# Design review: a nanobody against a Deinococcus IMPACT family protein

Target sequence: MNLGTGGLVRAYGGTAAACLSAAPRTLVRPRQTLTVSVPFEHVGALYHLLGTLDTVRGEETYGAHGVTLGAQLYPEDAGAFTRHLLDATRGAAVIEHGRGGA

Starting nanobody sequence: QVQLQESGGGLVQPGGSLRLSCAASGSGSIGDFAGWYRQVPGKERELVATIIPGGGTYFADSARGRFTISRGNAKNTVYLQMNNLKPEDTAVYYCWSVDRYYGGGYTWGQGTQVTVSS

Here is the predicted structure of the unmutated complex.
Amino acid sequence: MNLGTGGLVRAYGGTAAACLSAAPRTLVRPRQTLTVSVPFEHVGALYHLLGTLDTVRGEETYGAHGVTLGAQLYPEDAGAFTRHLLDATRGAAVIEHGRGGA
Amino acid sequence: QVQLQESGGGLVQPGGSLRLSCAASGSGSIGDFAGWYRQVPGKERELVATIIPGGGTYFADSARGRFTISRGNAKNTVYLQMNNLKPEDTAVYYCWSVDRYYGGGYTWGQGTQVTVSS
Repeated sequence: MNLGTGGLVRAYGGTAAACLSAAPRTLVRPRQTLTVSVPFEHVGALYHLLGTLDTVRGEETYGAHGVTLGAQLYPEDAGAFTRHLLDATRGAAVIEHGRGGA
Repeated sequence: QVQLQESGGGLVQPGGSLRLSCAASGSGSIGDFAGWYRQVPGKERELVATIIPGGGTYFADSARGRFTISRGNAKNTVYLQMNNLKPEDTAVYYCWSVDRYYGGGYTWGQGTQVTVSS
């Protein structure tokens, strides 16, 4: 991975746990995990849809079949994401719901 | 905003070679996920070649072994080298690129015609 530490501004909390640890804590809503696979001709739709939502992306892997990635998103977004991605890929996307939130 | 311009197409005899170029115009650059597709009028487009983040490449079965895809040094250009061309390769060729992090969209230009014929 390119190791530029996202500019100096992140030095205090870039590792989140760094020397600025006095920040207030907030409750974090759990996300659910989806494992998503799309053929290469549809990766634009995948990244576009992910970019419109509050998601946390996991590992991406590539194969002759296309791209597979994990995505954590809020439960209320998962149905629409699934429907939109299947529509945009004309059914070629494979979406597996994961083992639970967070 | 990134706009892409394809060039390098033309008329070539079977067995010949062409190199297609795709260049970003304006102030943009091509993303780290890019590729080429082709389209024969009246048919659905076919993905031909892909270059993924990190530089790996993937090809449709019809192109494997004959085509290669590469990036220019400045990451503003993607090339498709096509060797041993066949009449079946006749199509309009379009490049595409994807920005995985900022909006995810992709762009393509007007295409470049490749015609393989005696």

The target was a putative IMPACT (Imprinted ancient) family translation regulator from Deinococcus, possibly a single domain of it. The site comprised target residues V43, G44, Y47 and H48 on helical surface, R57, E60, Y62 and V67 on strands, and F40, E41, G63, A64 and R90 in loops.

All structures and binding effects here were computed, and none was measured experimentally. Numbering is sequential along each chain rather than by an antibody scheme. Each trial modified the current lead, initially the starting nanobody, and was compared with it.

## Trial 1: I52R

With I52R in CDR2, predicted binding was far weaker. The isoleucine had rested against target F40 and Y62, and the variant could not be placed on the target with confidence. A long, charged side chain probably suited this aromatic patch poorly.

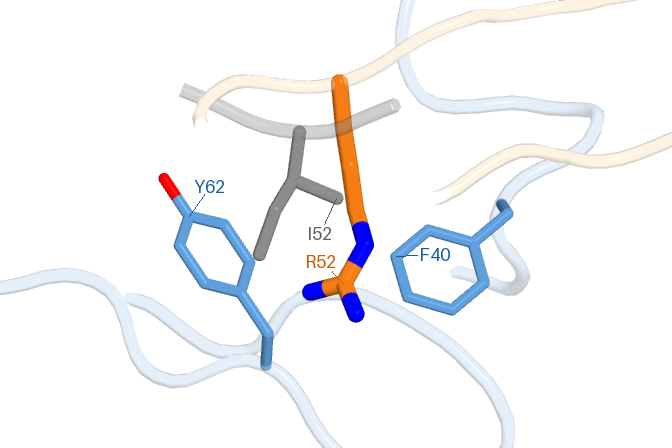
I52R beside target F40 and Y62, with the old side chain in gray, the new one in orange and target residues in blue. Dashes in these pictures mark polar contacts in a single prediction; some don't hold up in repeat predictions, and the text doesn't count them.

## Trial 2: R100G

The CDR3 substitution R100G lowered predicted affinity. The arginine had lain against target Y47, formed a salt bridge with target E60 and hydrogen-bonded through its backbone to target R57. Glycine kept no stable contact. Removing the side chain eliminated the charge pair, and the added flexibility may have loosened the backbone bond.

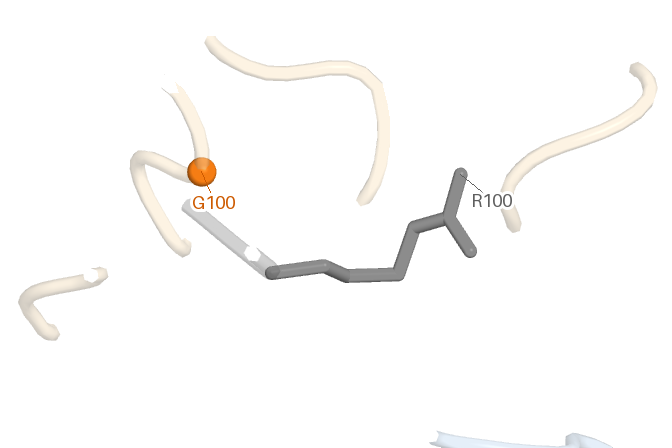
R100G, with the old binder laid onto the new pose and no target residue near enough to draw.

## Trial 3: D99E and R100E

A variant carrying D99E and R100E in CDR3 was predicted to bind far worse. Binder D99 had only grazed target Y47, whereas R100 had paired with target E60. No reliable pose emerged. Repulsion between the new E100 and target E60 was a plausible cause, although neither substitution was tested alone.

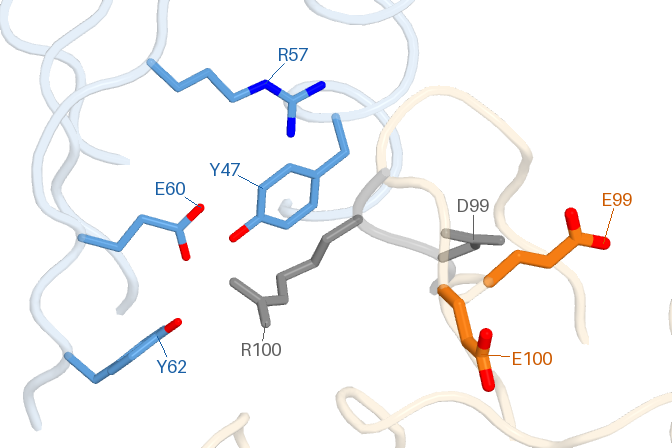
D99E and R100E, with the variant laid onto the earlier pose beside target Y47, R57, E60 and Y62.

## Trial 4: F33H

Predicted affinity fell sharply with F33H in CDR1. The phenylalanine had nestled among target F40, V43, Y47 and Y62, and the histidine variant had no dependable placement. Histidine retains a ring, but its polar nitrogens were probably costly to bury in this largely hydrophobic cluster.

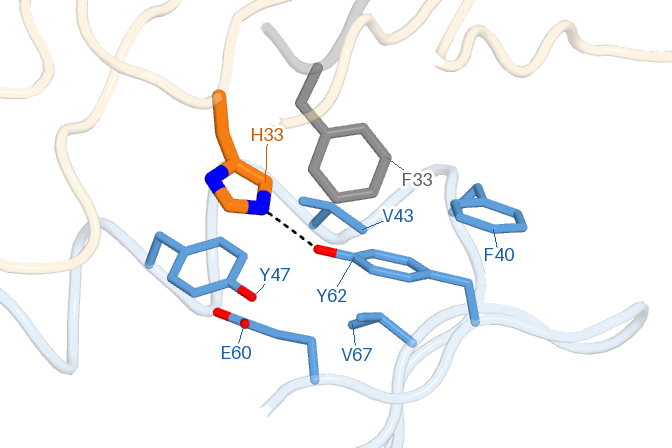
F33H among target F40, V43, Y47, E60, Y62 and V67.

## Trial 5: T50A

T50A in CDR2 weakened predicted binding, so the starting design remained the current lead. The threonine had touched target F40, and with alanine the pose became uncertain. The shorter side chain may have left a gap beside that ring.

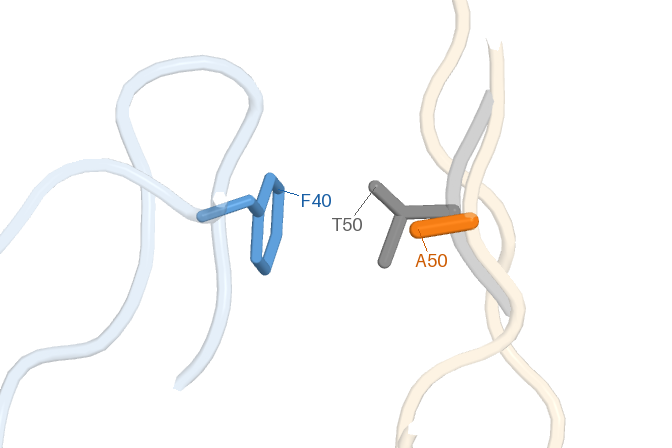
T50A near target F40, with the variant laid onto the earlier pose.

## Trial 6: G104L

With G104L in CDR3, predicted affinity rose, and the variant became the current lead. The glycine had brushed target G44, Y47 and H48, while leucine only skimmed H48, so direct contacts did not explain the gain. Leucine allows fewer backbone conformations than glycine and may have steadied the loop.

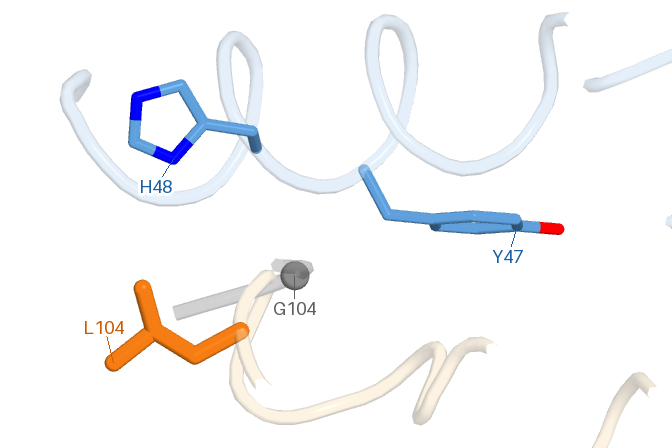
G104L beside target Y47 and H48.

## Trial 7: G103N

The neighbouring substitution G103N strengthened predicted binding and joined L104 in the current lead. G103 had made marginal contact with target Y47 and H48, and the asparagine had no consistent partner in this model. Elsewhere, binder Y101 came to rest against target R57, suggesting an indirect benefit through the shape of CDR3.

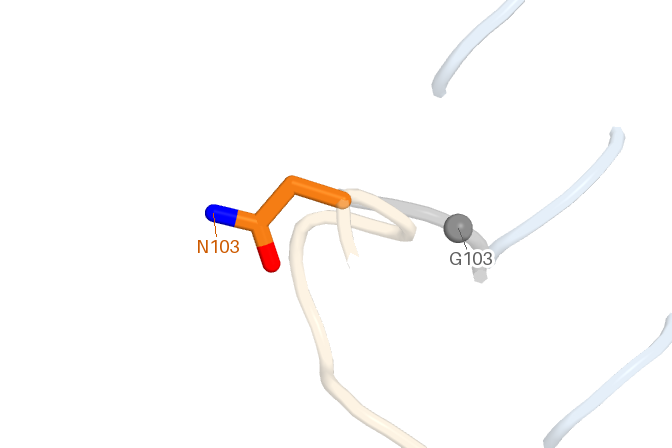
G103N, with the old binder laid onto the new pose and no target residue within drawing range.

## Trial 8: F33L and T50I

Combining F33L in CDR1 with T50I in CDR2 made predicted affinity much lower. In the current lead, F33 reached target F40, V43, Y47, Y62 and V67; leucine retained only V43. I50 still met target F40.

The pose also shifted. Binder Y37 lost its hydrogen bond to the target E41 backbone, binder L47 left target F40, and binder V98 left target G44. Loss of the broad aromatic ring could account for this, but the bulkier I50 may also have contributed.

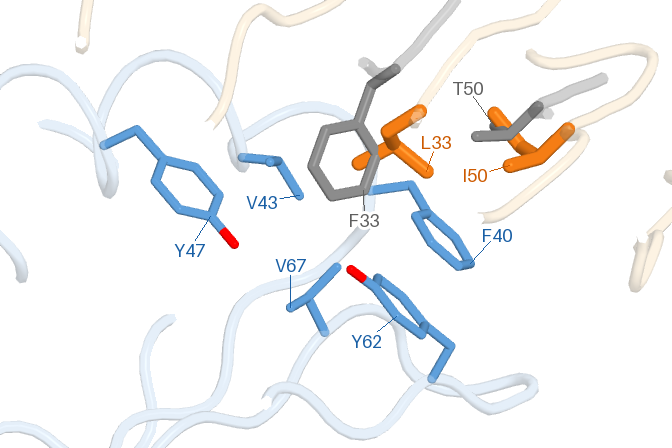
F33L and T50I with target F40, V43, Y47, Y62 and V67.

## Trial 9: R100K and Y102R

A variant carrying R100K and Y102R in CDR3 was predicted to bind better and became the current lead. Lysine preserved the arginine's interactions with target Y47, R57 and E60, including the salt bridge, and also lay closely against E60. Y102 had touched and hydrogen-bonded to target H48, whereas R102 found no lasting partner. A closer fit of lysine was one possible explanation, but the gain belonged to the pair.

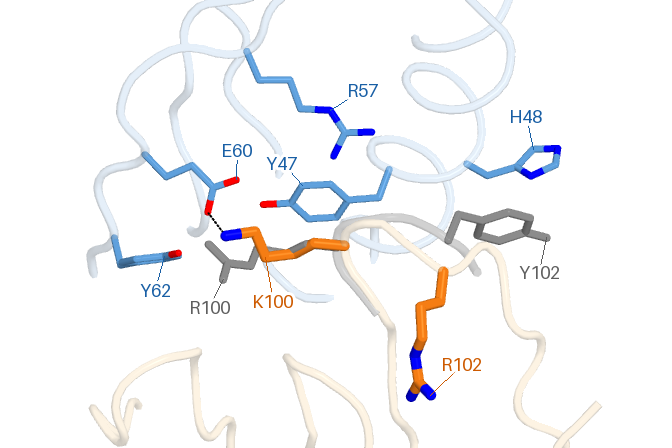
R100K and Y102R with target Y47, H48, R57, E60 and Y62.

## Trial 10: R102Y and L104G

The CDR3 reversions R102Y and L104G together made predicted binding far weaker. Neither position held a stable target contact before or after, but binder Y101 lost its contact with target R57. This suggested a change in loop conformation, without showing which substitution caused it.

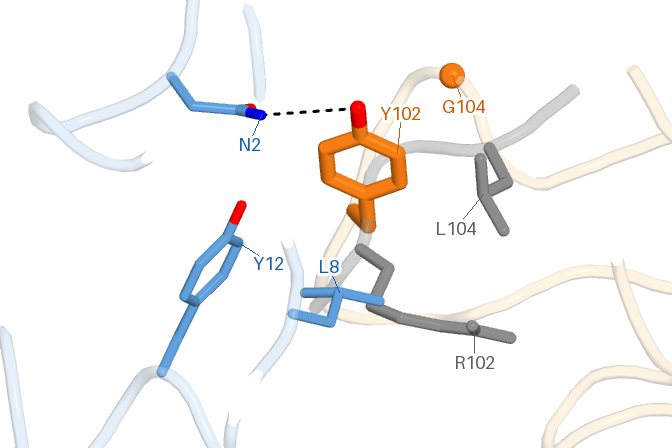
R102Y and L104G, with the old binder laid onto the new pose and target N2, L8 and Y12 drawn.

## Trial 11: Y58F and V98T

Predicted affinity dropped steeply with Y58F in CDR2 and V98T in CDR3. F58 kept the tyrosine's contacts with target F40, Y62, G63 and A64. V98 had sat against target V43, G44 and Y47, but the more polar threonine only grazed V43 and G44.

Binder W96 moved from target V43 to F40 and E41, and binder K100 and Y101 both lost their hold on target R57. Poorer nonpolar contact at position 98 may have unsettled CDR3, though the missing hydroxyl at 58 could also have mattered.

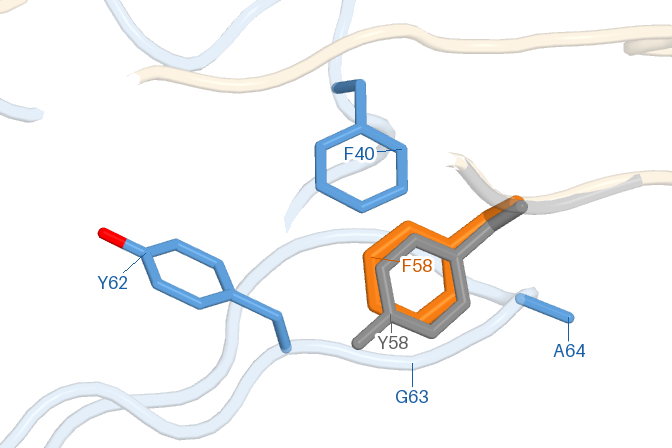
Y58F beside target F40, Y62, G63 and A64, with the old binder laid onto the new pose.

## Trial 12: L104G

With L104G alone, the nanobody was predicted to bind far worse. The leucine had no persistent target contact, while glycine lightly touched target G44, Y47 and H48. As in trial 6, the preference for leucine seemed to reflect loop conformation more than direct contact. This reversion could have been enough to explain trial 10.

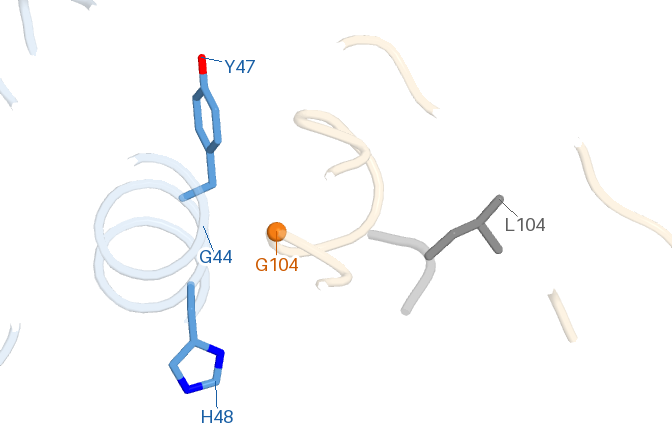
L104G near target G44, Y47 and H48, with the old binder laid onto the new pose.

## Trial 13: I52T and R102Y

I52T in CDR2 and R102Y in CDR3 left predicted affinity about the same, and the current lead was retained. Threonine, branched like isoleucine, maintained contact with target F40 and Y62. Neither residue at 102 engaged the target steadily. Unless opposing effects cancelled, position 52 tolerated a compact polar residue where arginine had fared badly, and R102 was not essential.

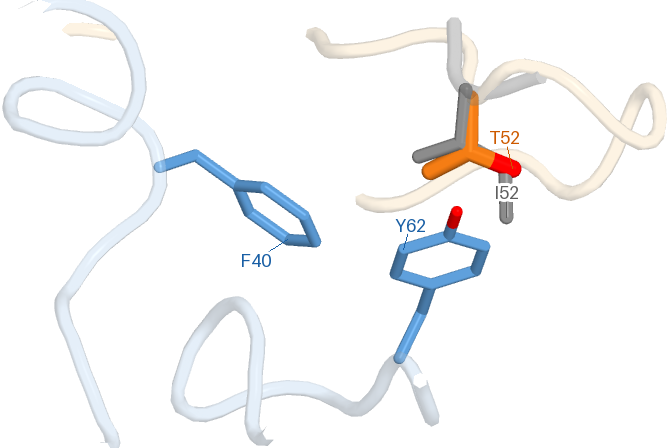
I52T beside target F40 and Y62.

## Trial 14: F33H and N103S

Predicted binding was much weaker with F33H in CDR1 and N103S in CDR3. In the current lead, F33 filled the hydrophobic cluster and N103 now hydrogen-bonded to target H48. The variant gave no trustworthy pose. Because F33H alone had been very damaging in trial 4, the effect of serine could not be judged.

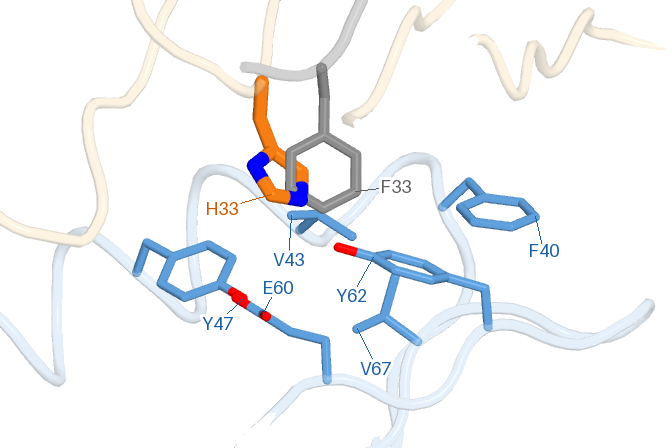
F33H surrounded by target F40, V43, Y47, E60, Y62 and V67.

## Trial 15: Y58F and V98L

Pairing Y58F in CDR2 with V98L in CDR3 gave far lower predicted affinity. Both new side chains kept their predecessors' target partners, and binder Y106 gained contact with target G44 and a hydrogen bond to the target F40 backbone. However, binder W96 lost target V43, and binder K100 and Y101 again let go of target R57.

These losses echoed trial 11. Position 98 may have required both the shape and the nonpolar character of valine, but the shared Y58F remained an equally possible cause.

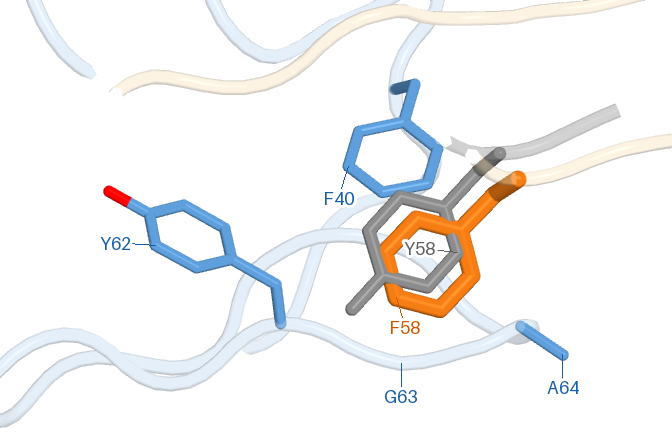
Y58F with target F40, Y62, G63 and A64.

## Trial 16: P53V

P53V in CDR2 caused a large fall in predicted affinity. The proline had leaned against target Y62, whereas valine made no sustained contact, and framework residue L47 also parted from target E41. Proline probably supplied both a surface for the tyrosine ring and a useful restraint on the CDR2 backbone.

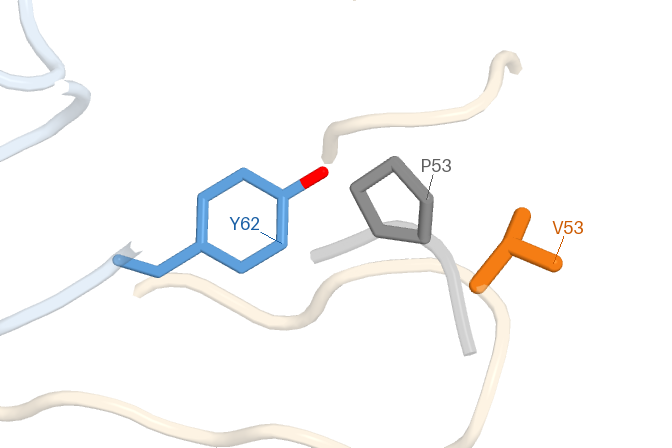
P53V beside target Y62.

## Trial 17: F33L and K100L

With F33L in CDR1 and K100L in CDR3, the design was predicted to bind much worse. F33 had occupied the hydrophobic cluster, and K100 had engaged target Y47, R57 and E60. The variant's placement was uncertain. Leucine offered neither an aromatic face at 33 nor a positive charge at 100, and either loss could have contributed.

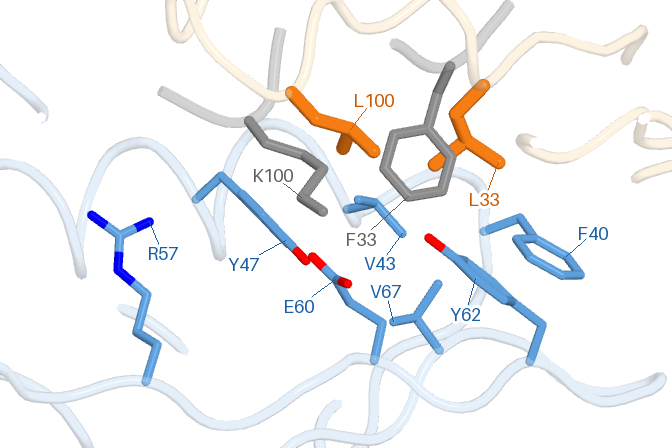
F33L and K100L with target F40, V43, Y47, R57, E60, Y62 and V67.

## The final design

The best design overall came from trial 9 and carried R100K, Y102R, G103N and G104L. It was predicted to bind far better than the start, with moderate confidence in the modelled interface.

Final nanobody sequence: QVQLQESGGGLVQPGGSLRLSCAASGSGSIGDFAGWYRQVPGKERELVATIIPGGGTYFADSARGRFTISRGNAKNTVYLQMNNLKPEDTAVYYCWSVDKYRNLGYTWGQGTQVTVSS

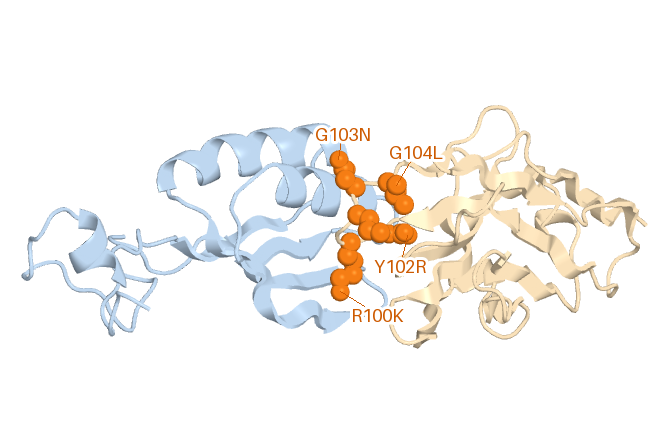
The whole final complex, with the target in pale blue, the binder in pale orange and side chains that differ from the start as orange spheres.

## What this target wants from a binder

The predictions favored close, mostly nonpolar coverage of target F40, V43, Y47 and Y62, centred on phenylalanine at binder position 33. CDR2 supported it with threonine at 50, a compact branched residue at 52, proline at 53 and tyrosine at 58. Binder W96 and V98 covered the helical surface, while framework Y37 and L47 met the target loop around E41.

In CDR3, the predictions favored a positive side chain at 100 opposite target E60, with the backbone at 100 and the neighbouring Y101 engaging target R57. Asparagine at 103 and leucine at 104 were preferred to glycine, probably in part for loop shape. Position 102 appeared more permissive.

The predictions argued against histidine at 33, alanine at 50, arginine at 52, valine at 53 and glycine at 100 or 104. Leucine at 33, glutamate or leucine at 100, and Y58F with either replacement of V98 also lowered predicted affinity sharply, but only combinations were tested, so their individual costs remained unresolved.